The target is a CIA30 family protein from the FCB group of bacteria, possibly a single domain of it: MVRFLFTTCLTLATVDATEPIALIDGRSPQPWRIVNDGVMGGQSQSRLSLREDYYQFKGYLSLANNGGFASVRSQTPIADLSGYKGVVLRVRGDGRSYKLRFRAGRRMDGVAHEARFDTRPETWVEIEILFDTFRPVWRGRLVGGAGPLDASRLRQIGLMVADGQEGPFALDLAWVRAYR

The starting binder is a three-helix miniprotein of 66 residues: NDEEYVEEFNEYYSLFFRAYKNSEDDDFEEEDLMQKYAEKMAKIVKESKSKELYEILYAIYKAFFI

Here is the predicted structure of the unmutated complex.
């Protein structure tokens, strides 16, 4: 006879006071806008679809007519994230590179802050991106002197493919969470 | 005709910048309008084959969409 001493630790584990905040969650629909290179006469196509528990961003990247991007941008306001270090994304890609973008500040300026991330075909990965590593972009070029991303004034989060590779693309996104 | 293309382009150009001027930080509806007007201008550029109108549209694209 063995009576195992199960120390049933009913200690309420001290919950971390700074739990991640979901910016995007594939289990909860939110409004998005598709912004492709058609705004300048390009021919790229994309869709954002909600699957059971993830978004699917897919389409065709065309370089025709000086195009070469497809993007989606959230239309959901972002809370003040000044206490957070960055984001974690859970994605499953196609081996292409994608960009996570934030716009911040007072208006819809041309300056965005972006971080590039690589994907592996058919493989769910979690990618950590610190806010300090986002680079300012203006008029399609990396710029110096625009200042760091201001996490207290994030306006819009988005995804972009603009890797210069013509052809089909697909990126599944389960969630984006800000963390401390 | 070229004058008609320019007049129609200028109408959407004005509407685009009016939407931009009226926009505020969380005004996603004005962003939707700006995108619609840019796409209208892009159609005119394609139909007219105007290099001058294309260059104006490309400057808008660079400033607001990339």
């Amino acid at each position: 006879m063995v009576r195992f001493l199960f120390t049933t630790c009913l200690t309420l584990a001290t919950v971390d006071a700074t739990e991640p905040i979901a910016l995007i969650d594939g289990r909860s629909p939110q409004p998005w806008r598709i912004v492709n290179d058609g705004v300048m006469g390009g021919q790229s196509q994309s869709r954002l679809s909600l699957r059971e528990d993830y978004y699917q961003f897919k389409g065709y990247l065309s370089l025709a007519n000086n195009g070469g991007f497809a993007s989606v941008r959230s239309q959901t306001p972002i809370a003040d994230l000044s206490g957070y270090k960055g984001v974690v994304l859970r994605v499953r890609g196609d081996g292409r590179s994608y960009k996570l973008r934030f716009r911040a500040g007072r208006r819809m300026d041309g300056v965005a802050h972006e971080a590039r991330f690589d994907t592996r075909p058919e493989t769910w990965v979690e990618i950590e991106i610190l806010f300090d590593t986002f680079r300012p972009v203006w008029r399609g070029r990396l710029v110096g002197g625009a200042g760091p991303l201001d996490a207290s004034r994030l306006r819009q989060i988005g995804l972009m493919v603009a890797d210069g590779q013509e052809g089909p693309f697909a990126l599944d996104l389960a969630w984006v969470r800000a963390y401390r | 005709n070229d004058e008609e293309y320019v007049e129609e382009f200028n109408e959407y150009y004005s509407l685009f910048f009016r939407a931009y001027k009226n926009s505020e930080d969380d005004d996603f509806e004005e962003e939707d309008l700006m995108q619609k007007y840019a796409e209208k201008m892009a159609k005119i550029v394609k139909e007219s084959k105007s290099k001058e109108l294309y260059e104006i549209l490309y400057a808008i694209y660079k400033a607001f969409f990339i």

The site on the target includes a helical stretch carrying Val39 and Met40, strands bearing Arg33, Val35, Arg73, Gln75 and Arg155, and loops contributing Phe69, Arg107, Met108 and Arg139. All structures and binding effects here are computed, and none is measured. Each variant is built on the best design so far, the incumbent, and compared with it. Edits always name binder residues.

The first variant changes Tyr61 to Lys and Ile66 to Arg. Tyr61 rests on target Val39, Met40 and Phe69, while Ile66 touches target Gly140 and makes a backbone hydrogen bond to target Arg101. How does binding shift, if at all?

Result: Predicted binding shifts downward, and the variant cannot be placed reliably. Positive charges probably suit neither the nonpolar patch nor the nearby arginines.

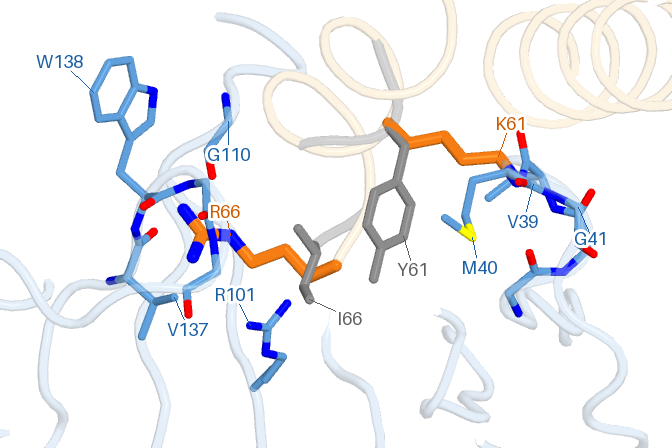
Tyr61 to Lys and Ile66 to Arg laid onto the earlier pose near target Val39, Met40 and Arg101, with old side chains gray, new ones orange and target residues blue. Throughout, dashed lines are the polar contacts of just the one model drawn; the text counts only contacts that most of the models share.

Does binding get better or worse with Phe28 to Tyr and Ala38 to Gly? On the second helix, Phe28 lies against target Gln75, Thr76 and Gln156, and Ala38 grazes target Val39.

Result: Worse, the prediction says, with no dependable pose. Glycine may loosen the helix, or the added hydroxyl may fit poorly.

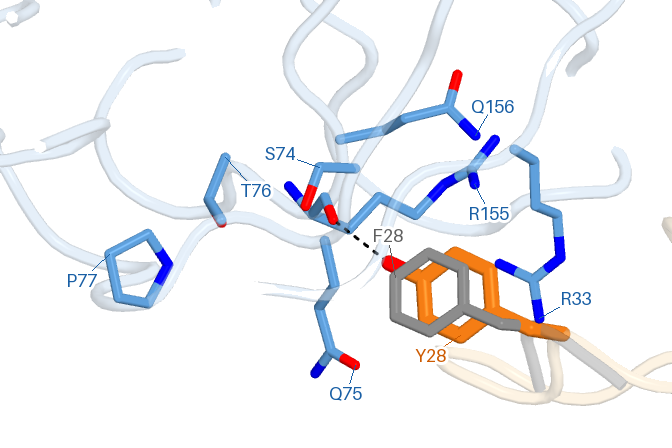
Phe28 to Tyr beside target Arg33, Gln75 and Gln156.

Lys21, on the first helix, just brushes target Arg107, as Ala38 does target Val39. Would Lys21 to Ser with Ala38 to Val make a stronger or weaker binder?

Result: A weaker one is predicted, again with an uncertain pose. Such light contacts explain little, though valine's branching is unfavorable in helices.

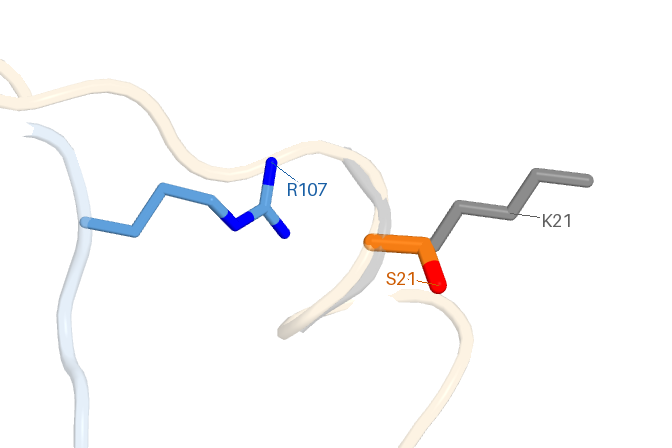
Lys21 to Ser laid onto the earlier pose near target Arg107.

On the second helix, Glu39 leans on target Val39, and Lys46 has no lasting target contact. What follows from Glu39 to Ile and Lys46 to Ile?

Result: Predicted binding becomes much stronger, and this variant is the new incumbent. Ile39 keeps the contact with target Val39, Ile46 reaches target Gly41 and Asn65, and binder Ala42 settles against target Met40. Replacing charges with hydrocarbon along this face probably suits the nonpolar patch, outweighing some polar bonds lost elsewhere. The edits share the credit.

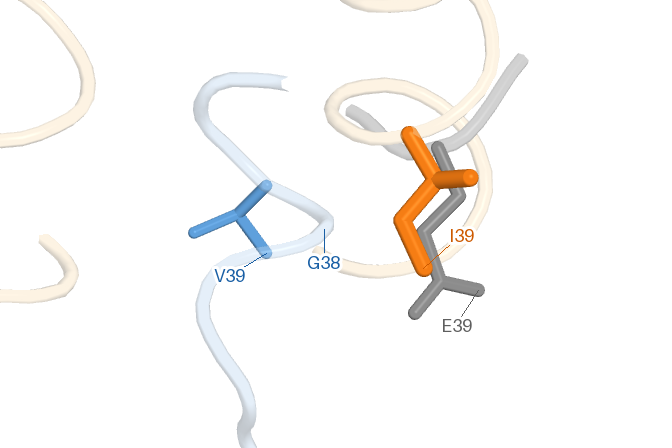
Glu39 to Ile beside target Gly38 and Val39.

On the third helix, Leu57 touches target Met40, and Tyr61 covers target Met40 and Phe69. Which way does binding move with Leu57 to Ile and Tyr61 to Glu?

Result: Steeply downward, by computation. Ile57 still touches target Met40, and Glu61 lies against target Val39, Met40 and Phe69. Burying a carboxylate among these nonpolar groups is the likelier cost.

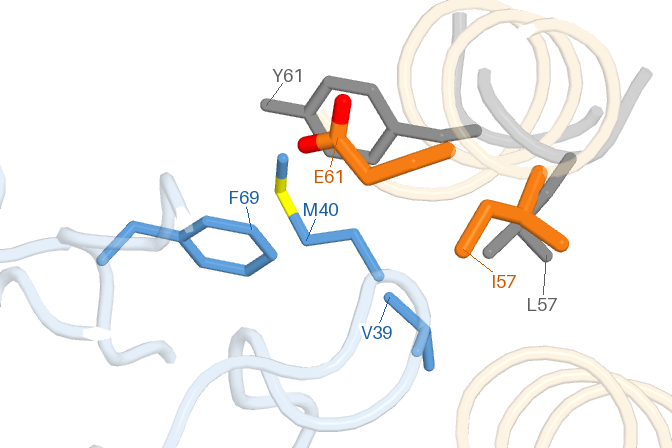
Leu57 to Ile and Tyr61 to Glu beside target Val39, Met40 and Phe69.

Phe28 now contacts target Arg33 and Gln75, and Asp32 forms a salt bridge with that arginine. Does binding shift with Phe28 to Ser and Asp32 to Glu?

Result: It is predicted to shift far downward. Ser28 hydrogen-bonds to target Arg33 and Glu32 preserves the salt bridge, but these bonds apparently cannot replace the ring's broad contact.

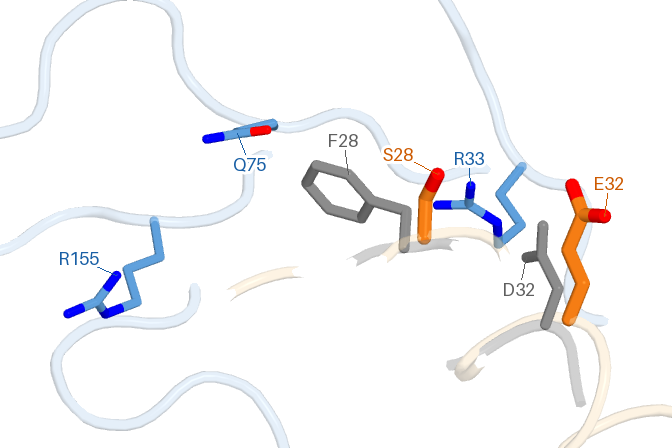
Phe28 to Ser and Asp32 to Glu beside target Arg33 and Gln75.

Is binding better or worse with Tyr61 to Arg and Phe64 to Thr? Tyr61 sits over target Met40 and Phe69, and Phe64 against target Asp109.

Result: Much worse, in the modelled complex. Arg61 reaches target Val39, Met40 and Trp138 but brings its charge close to target Arg139, while Thr64 loses touch with the target. Repulsion and lost packing could both contribute.

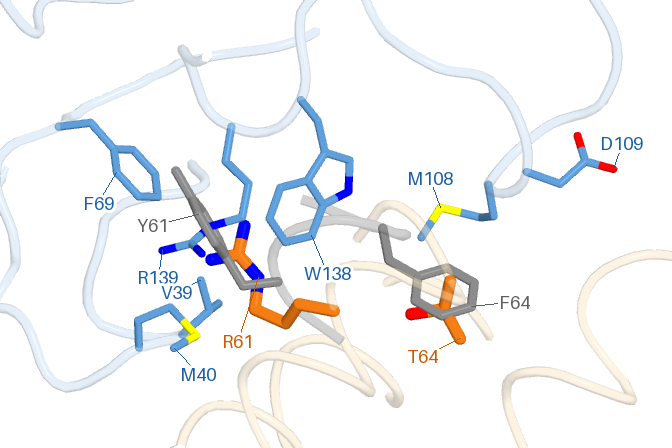
Tyr61 to Arg and Phe64 to Thr near target Met40, Asp109 and Arg139.

Would Tyr61 to Val with Lys62 to Tyr give a stronger or weaker binder? Tyr61 contacts target Met40 and Phe69, and Lys62 lies alongside target Arg139.

Result: Stronger, as predicted, so both edits enter the incumbent. Val61 meets target Val39 and Met40, and Tyr62 rests on target Arg139. Binder Phe65 gains target Val35, and binder Ile66 gains target Phe69. Unlike the charged replacements at 61, valine keeps the patch nonpolar, and tyrosine at 62 plausibly helps by removing a positive charge beside an arginine.

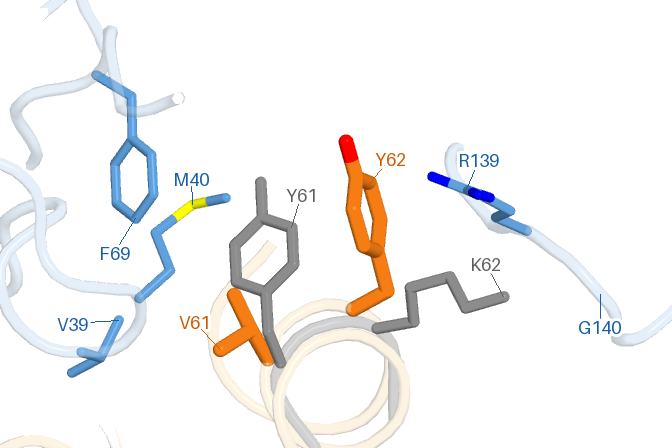
Tyr61 to Val and Lys62 to Tyr beside target Val39, Met40 and Arg139.

Asp32 pairs with target Arg33. Phe65 covers target Val35 and Val39, and its backbone bonds to target Arg73. What do Asp32 to Leu and Phe65 to Lys do to binding?

Result: Predicted binding becomes far weaker, and no trustworthy pose emerges. Removing a salt bridge and putting charge against two valines are both plausible causes.

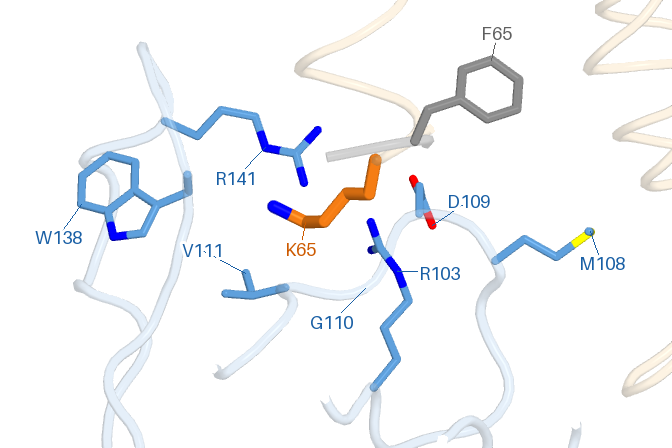
Phe65 to Lys laid onto the earlier pose near target Arg103, Met108 and Asp109.

Glu31 forms a salt bridge with target Arg73 and touches target Met108, while Tyr58 spans target Met40 and Arg139. In which direction do Glu31 to Lys and Tyr58 to Trp take binding?

Result: Sharply downward, the computation suggests. Lys31 only skims target Arg33, and Trp58 retains target Met40 alone. Lysine is probably unwelcome among these arginines, and tryptophan may be too bulky.

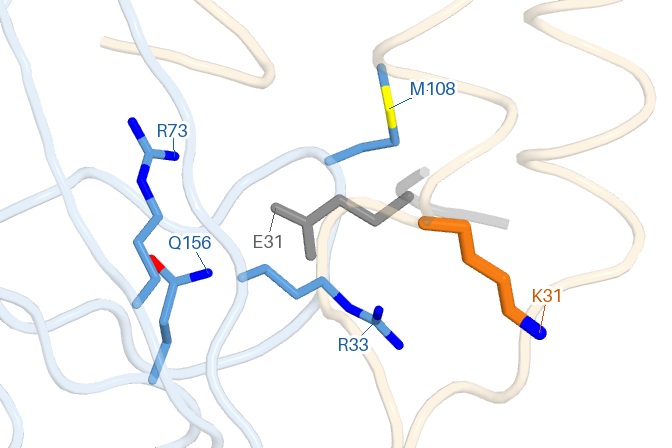
Glu31 to Lys near target Arg33, Arg73 and Met108.

Met34 lies against target Met108, and Tyr58 against target Met40 and Arg139. Is there a shift with Met34 to Tyr and Tyr58 to Glu?

Result: Yes, a large predicted shift downward. Tyr34 makes only glancing contact with target Arg107, and Glu58 has no stable partner. Both positions stop covering a target methionine, which likely explains the drop.

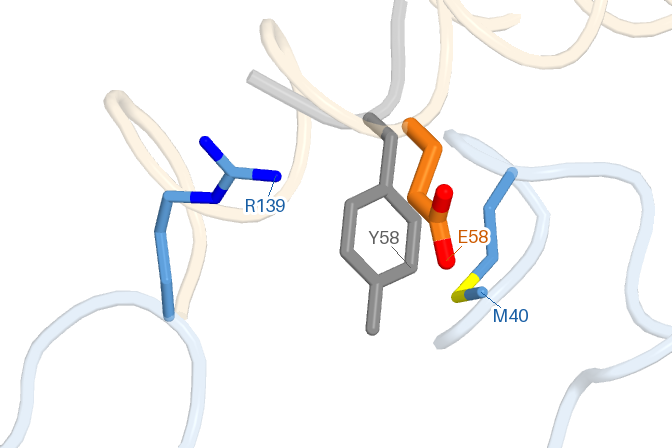
Tyr58 to Glu near target Met40 and Arg139.

Does binding get better or worse with Ala42 to Met and Tyr58 to Ile? Both original residues touch target Met40, and Tyr58 also reaches target Arg139.

Result: Far worse, by prediction. Met42 contacts target Met40 and Gly41, and Ile58 keeps target Met40, but binder Ile46 and Leu57 lose their contacts. The larger residue at 42 may prop the surfaces apart.

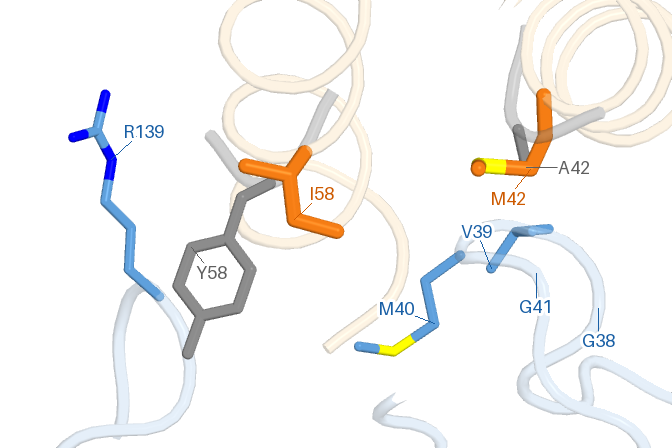
Ala42 to Met and Tyr58 to Ile around target Met40 and Gly41.

Glu29 grazes target Arg33. The terminal Ile66 touches target Phe69, with backbone bonds to target Arg101 and Arg103. Do Glu29 to Leu and Ile66 to Leu make a stronger or weaker binder?

Result: Neither; predicted binding is comparable, and the incumbent stays. Leu29 has no regular target contact, and Leu66 keeps target Phe69 and Arg101. A peripheral edit and a conservative one seem to matter little.

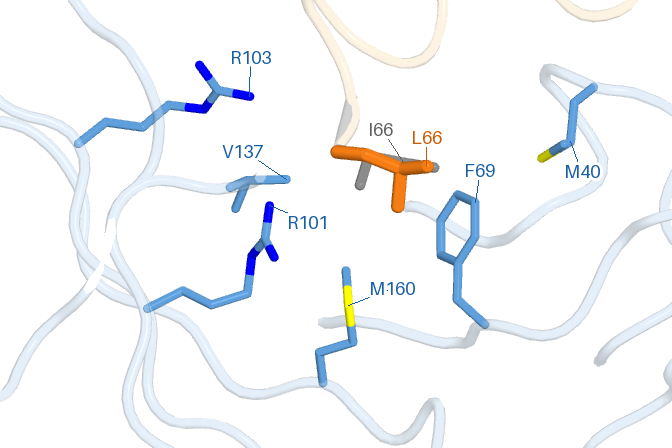
Ile66 to Leu near target Phe69, Arg101 and Arg103.

What is the consequence of Glu31 to Leu and Tyr58 to Met? Glu31 engages target Arg73 and Met108, and Tyr58 target Met40 and Arg139.

Result: Binding is expected to become stronger, making this the incumbent. Leu31 lies against target Arg33 and Met58 against target Met40. Binder Ser23, Asp25 and Asp26 gain contacts with target Arg107, Arg155 and Gln75, respectively. The salt bridge at 31 thus appears dispensable. Flexible methionine may fit at 58 better than tryptophan or isoleucine, though each came with a different second edit.

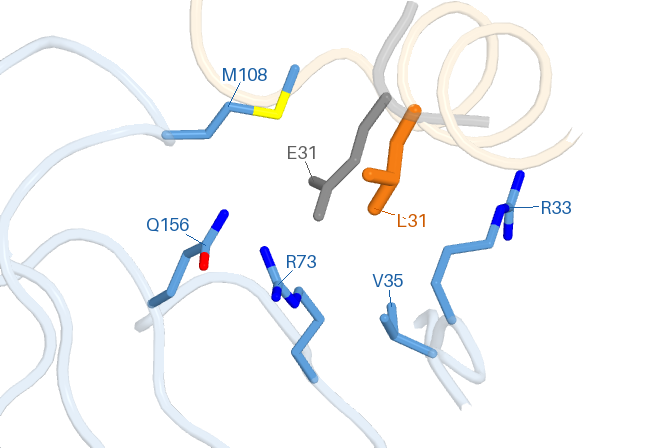
Glu31 to Leu near target Arg33, Val35 and Arg73.

Ser14, on the first helix, makes no sustained target contact, and Leu57 touches target Met40. Which way does binding go with Ser14 to Glu and Leu57 to Asn?

Result: No clear change is predicted, and neither edit is kept. Glu14 stays out of the interface. Asn57 hydrogen-bonds to the backbone of target Val39, perhaps compensating for the lost packing.

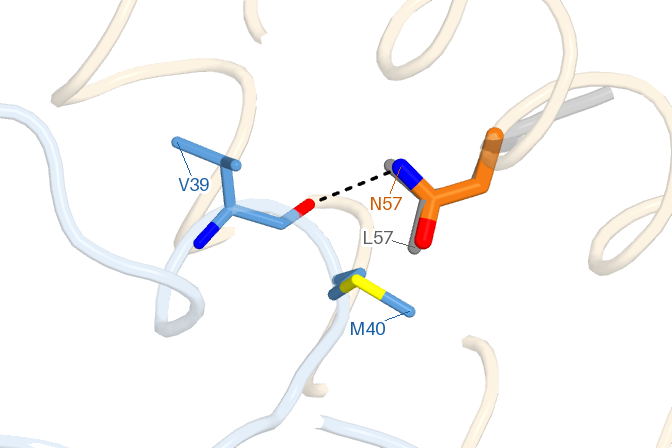
Leu57 to Asn beside target Val39 and Met40.

How does binding shift with Asp32 to Leu and Ile66 to Ala? Asp32 holds its salt bridge to target Arg33, and Ile66 contacts target Phe69 and Arg101.

Result: Far downward, in the prediction. Leu32 still touches target Arg33 but cannot pair with its charge, and Ala66 keeps both partners with a smaller side chain. The missing salt bridge is a reasonable suspect, though not isolated.

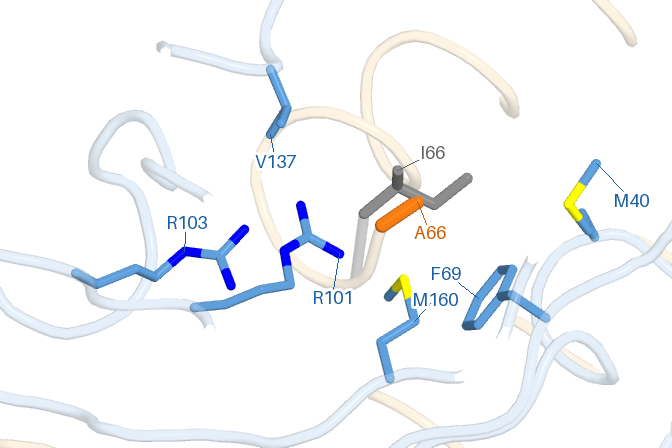
Ile66 to Ala near target Phe69 and Arg101.

Ala38 sits against target Val39, and Ala42 against target Met40. Is binding better or worse with Ala38 to Val and Ala42 to Phe?

Result: Much worse, according to the computation. Both keep their partners and Phe42 adds target Gly41, but binder Ile39 loses target Gly38. The helix probably lies too close here to accommodate extra bulk.

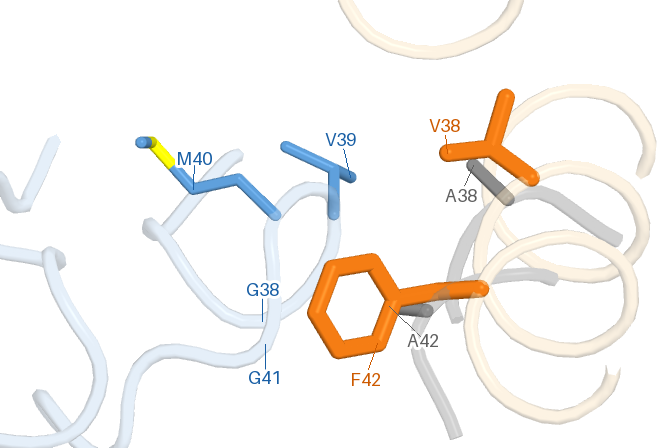
Ala38 to Val and Ala42 to Phe beside target Val39, Met40 and Gly41.

Asp25, in a loop, forms a salt bridge with target Arg155, and Met34 touches target Met108. Would Asp25 to Trp with Met34 to Tyr be a stronger or weaker binder?

Result: Weaker, as modelled. Trp25 spreads across target Pro31 to Arg33 and Arg73 to Gln75, while binder Asp26 and Phe28 lose contacts there and Tyr34 finds no steady partner. The tryptophan seems to displace its neighbors, and its new surface does not make up for the losses.

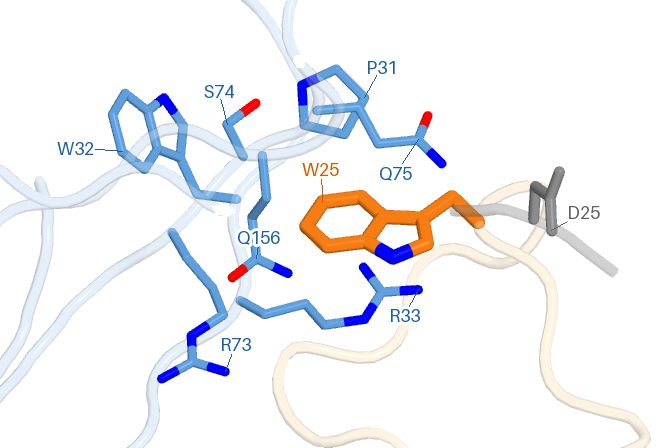
Asp25 to Trp near target Trp32, Arg33 and Gln75, with the old binder laid onto the new pose.

The best design carries Glu31 to Leu, Glu39 to Ile, Lys46 to Ile, Tyr58 to Met, Tyr61 to Val and Lys62 to Tyr. It is predicted to bind far better than the start, with a confidently modelled interface: NDEEYVEEFNEYYSLFFRAYKNSEDDDFEELDLMQKYAIKMAKIVIESKSKELYEILMAIVYAFFI

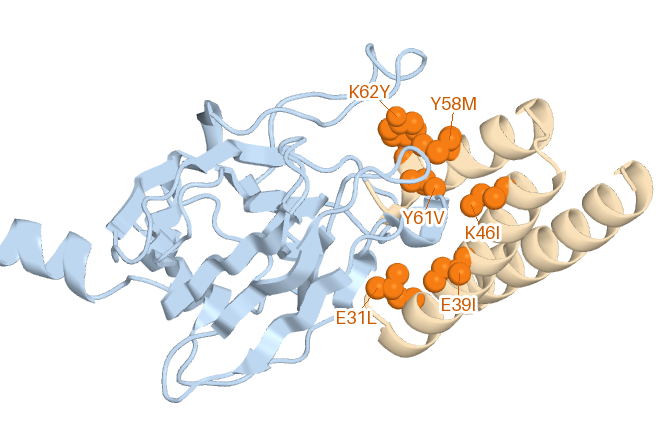
The final complex, with the target pale blue, the binder pale orange and side chains that differ from the start as orange spheres.

What does this target want? Since the edits came in pairs, single-position preferences are inferences. Above all, the predictions favor closely fitted nonpolar cover around target Val39 and Met40, supplied by binder Ile39, Met58, Val61 and Phe65, with Ile46 extending it. Small alanines suit positions 38 and 42. Position 57 tolerates a hydrogen-bonding asparagine, and 66 takes isoleucine or leucine.

Around the target's arginines, the predictions favor a mixture: binder Phe28 and Leu31 against Arg33, binder Tyr62 against Arg139, and aspartates at 32 and 25 to pair with Arg33 and Arg155. Binder Met34 is best left against target Met108. They disfavor charge at 61 or 65, glutamate at 58, positive residues facing the arginines, and added bulk at 38 or 42.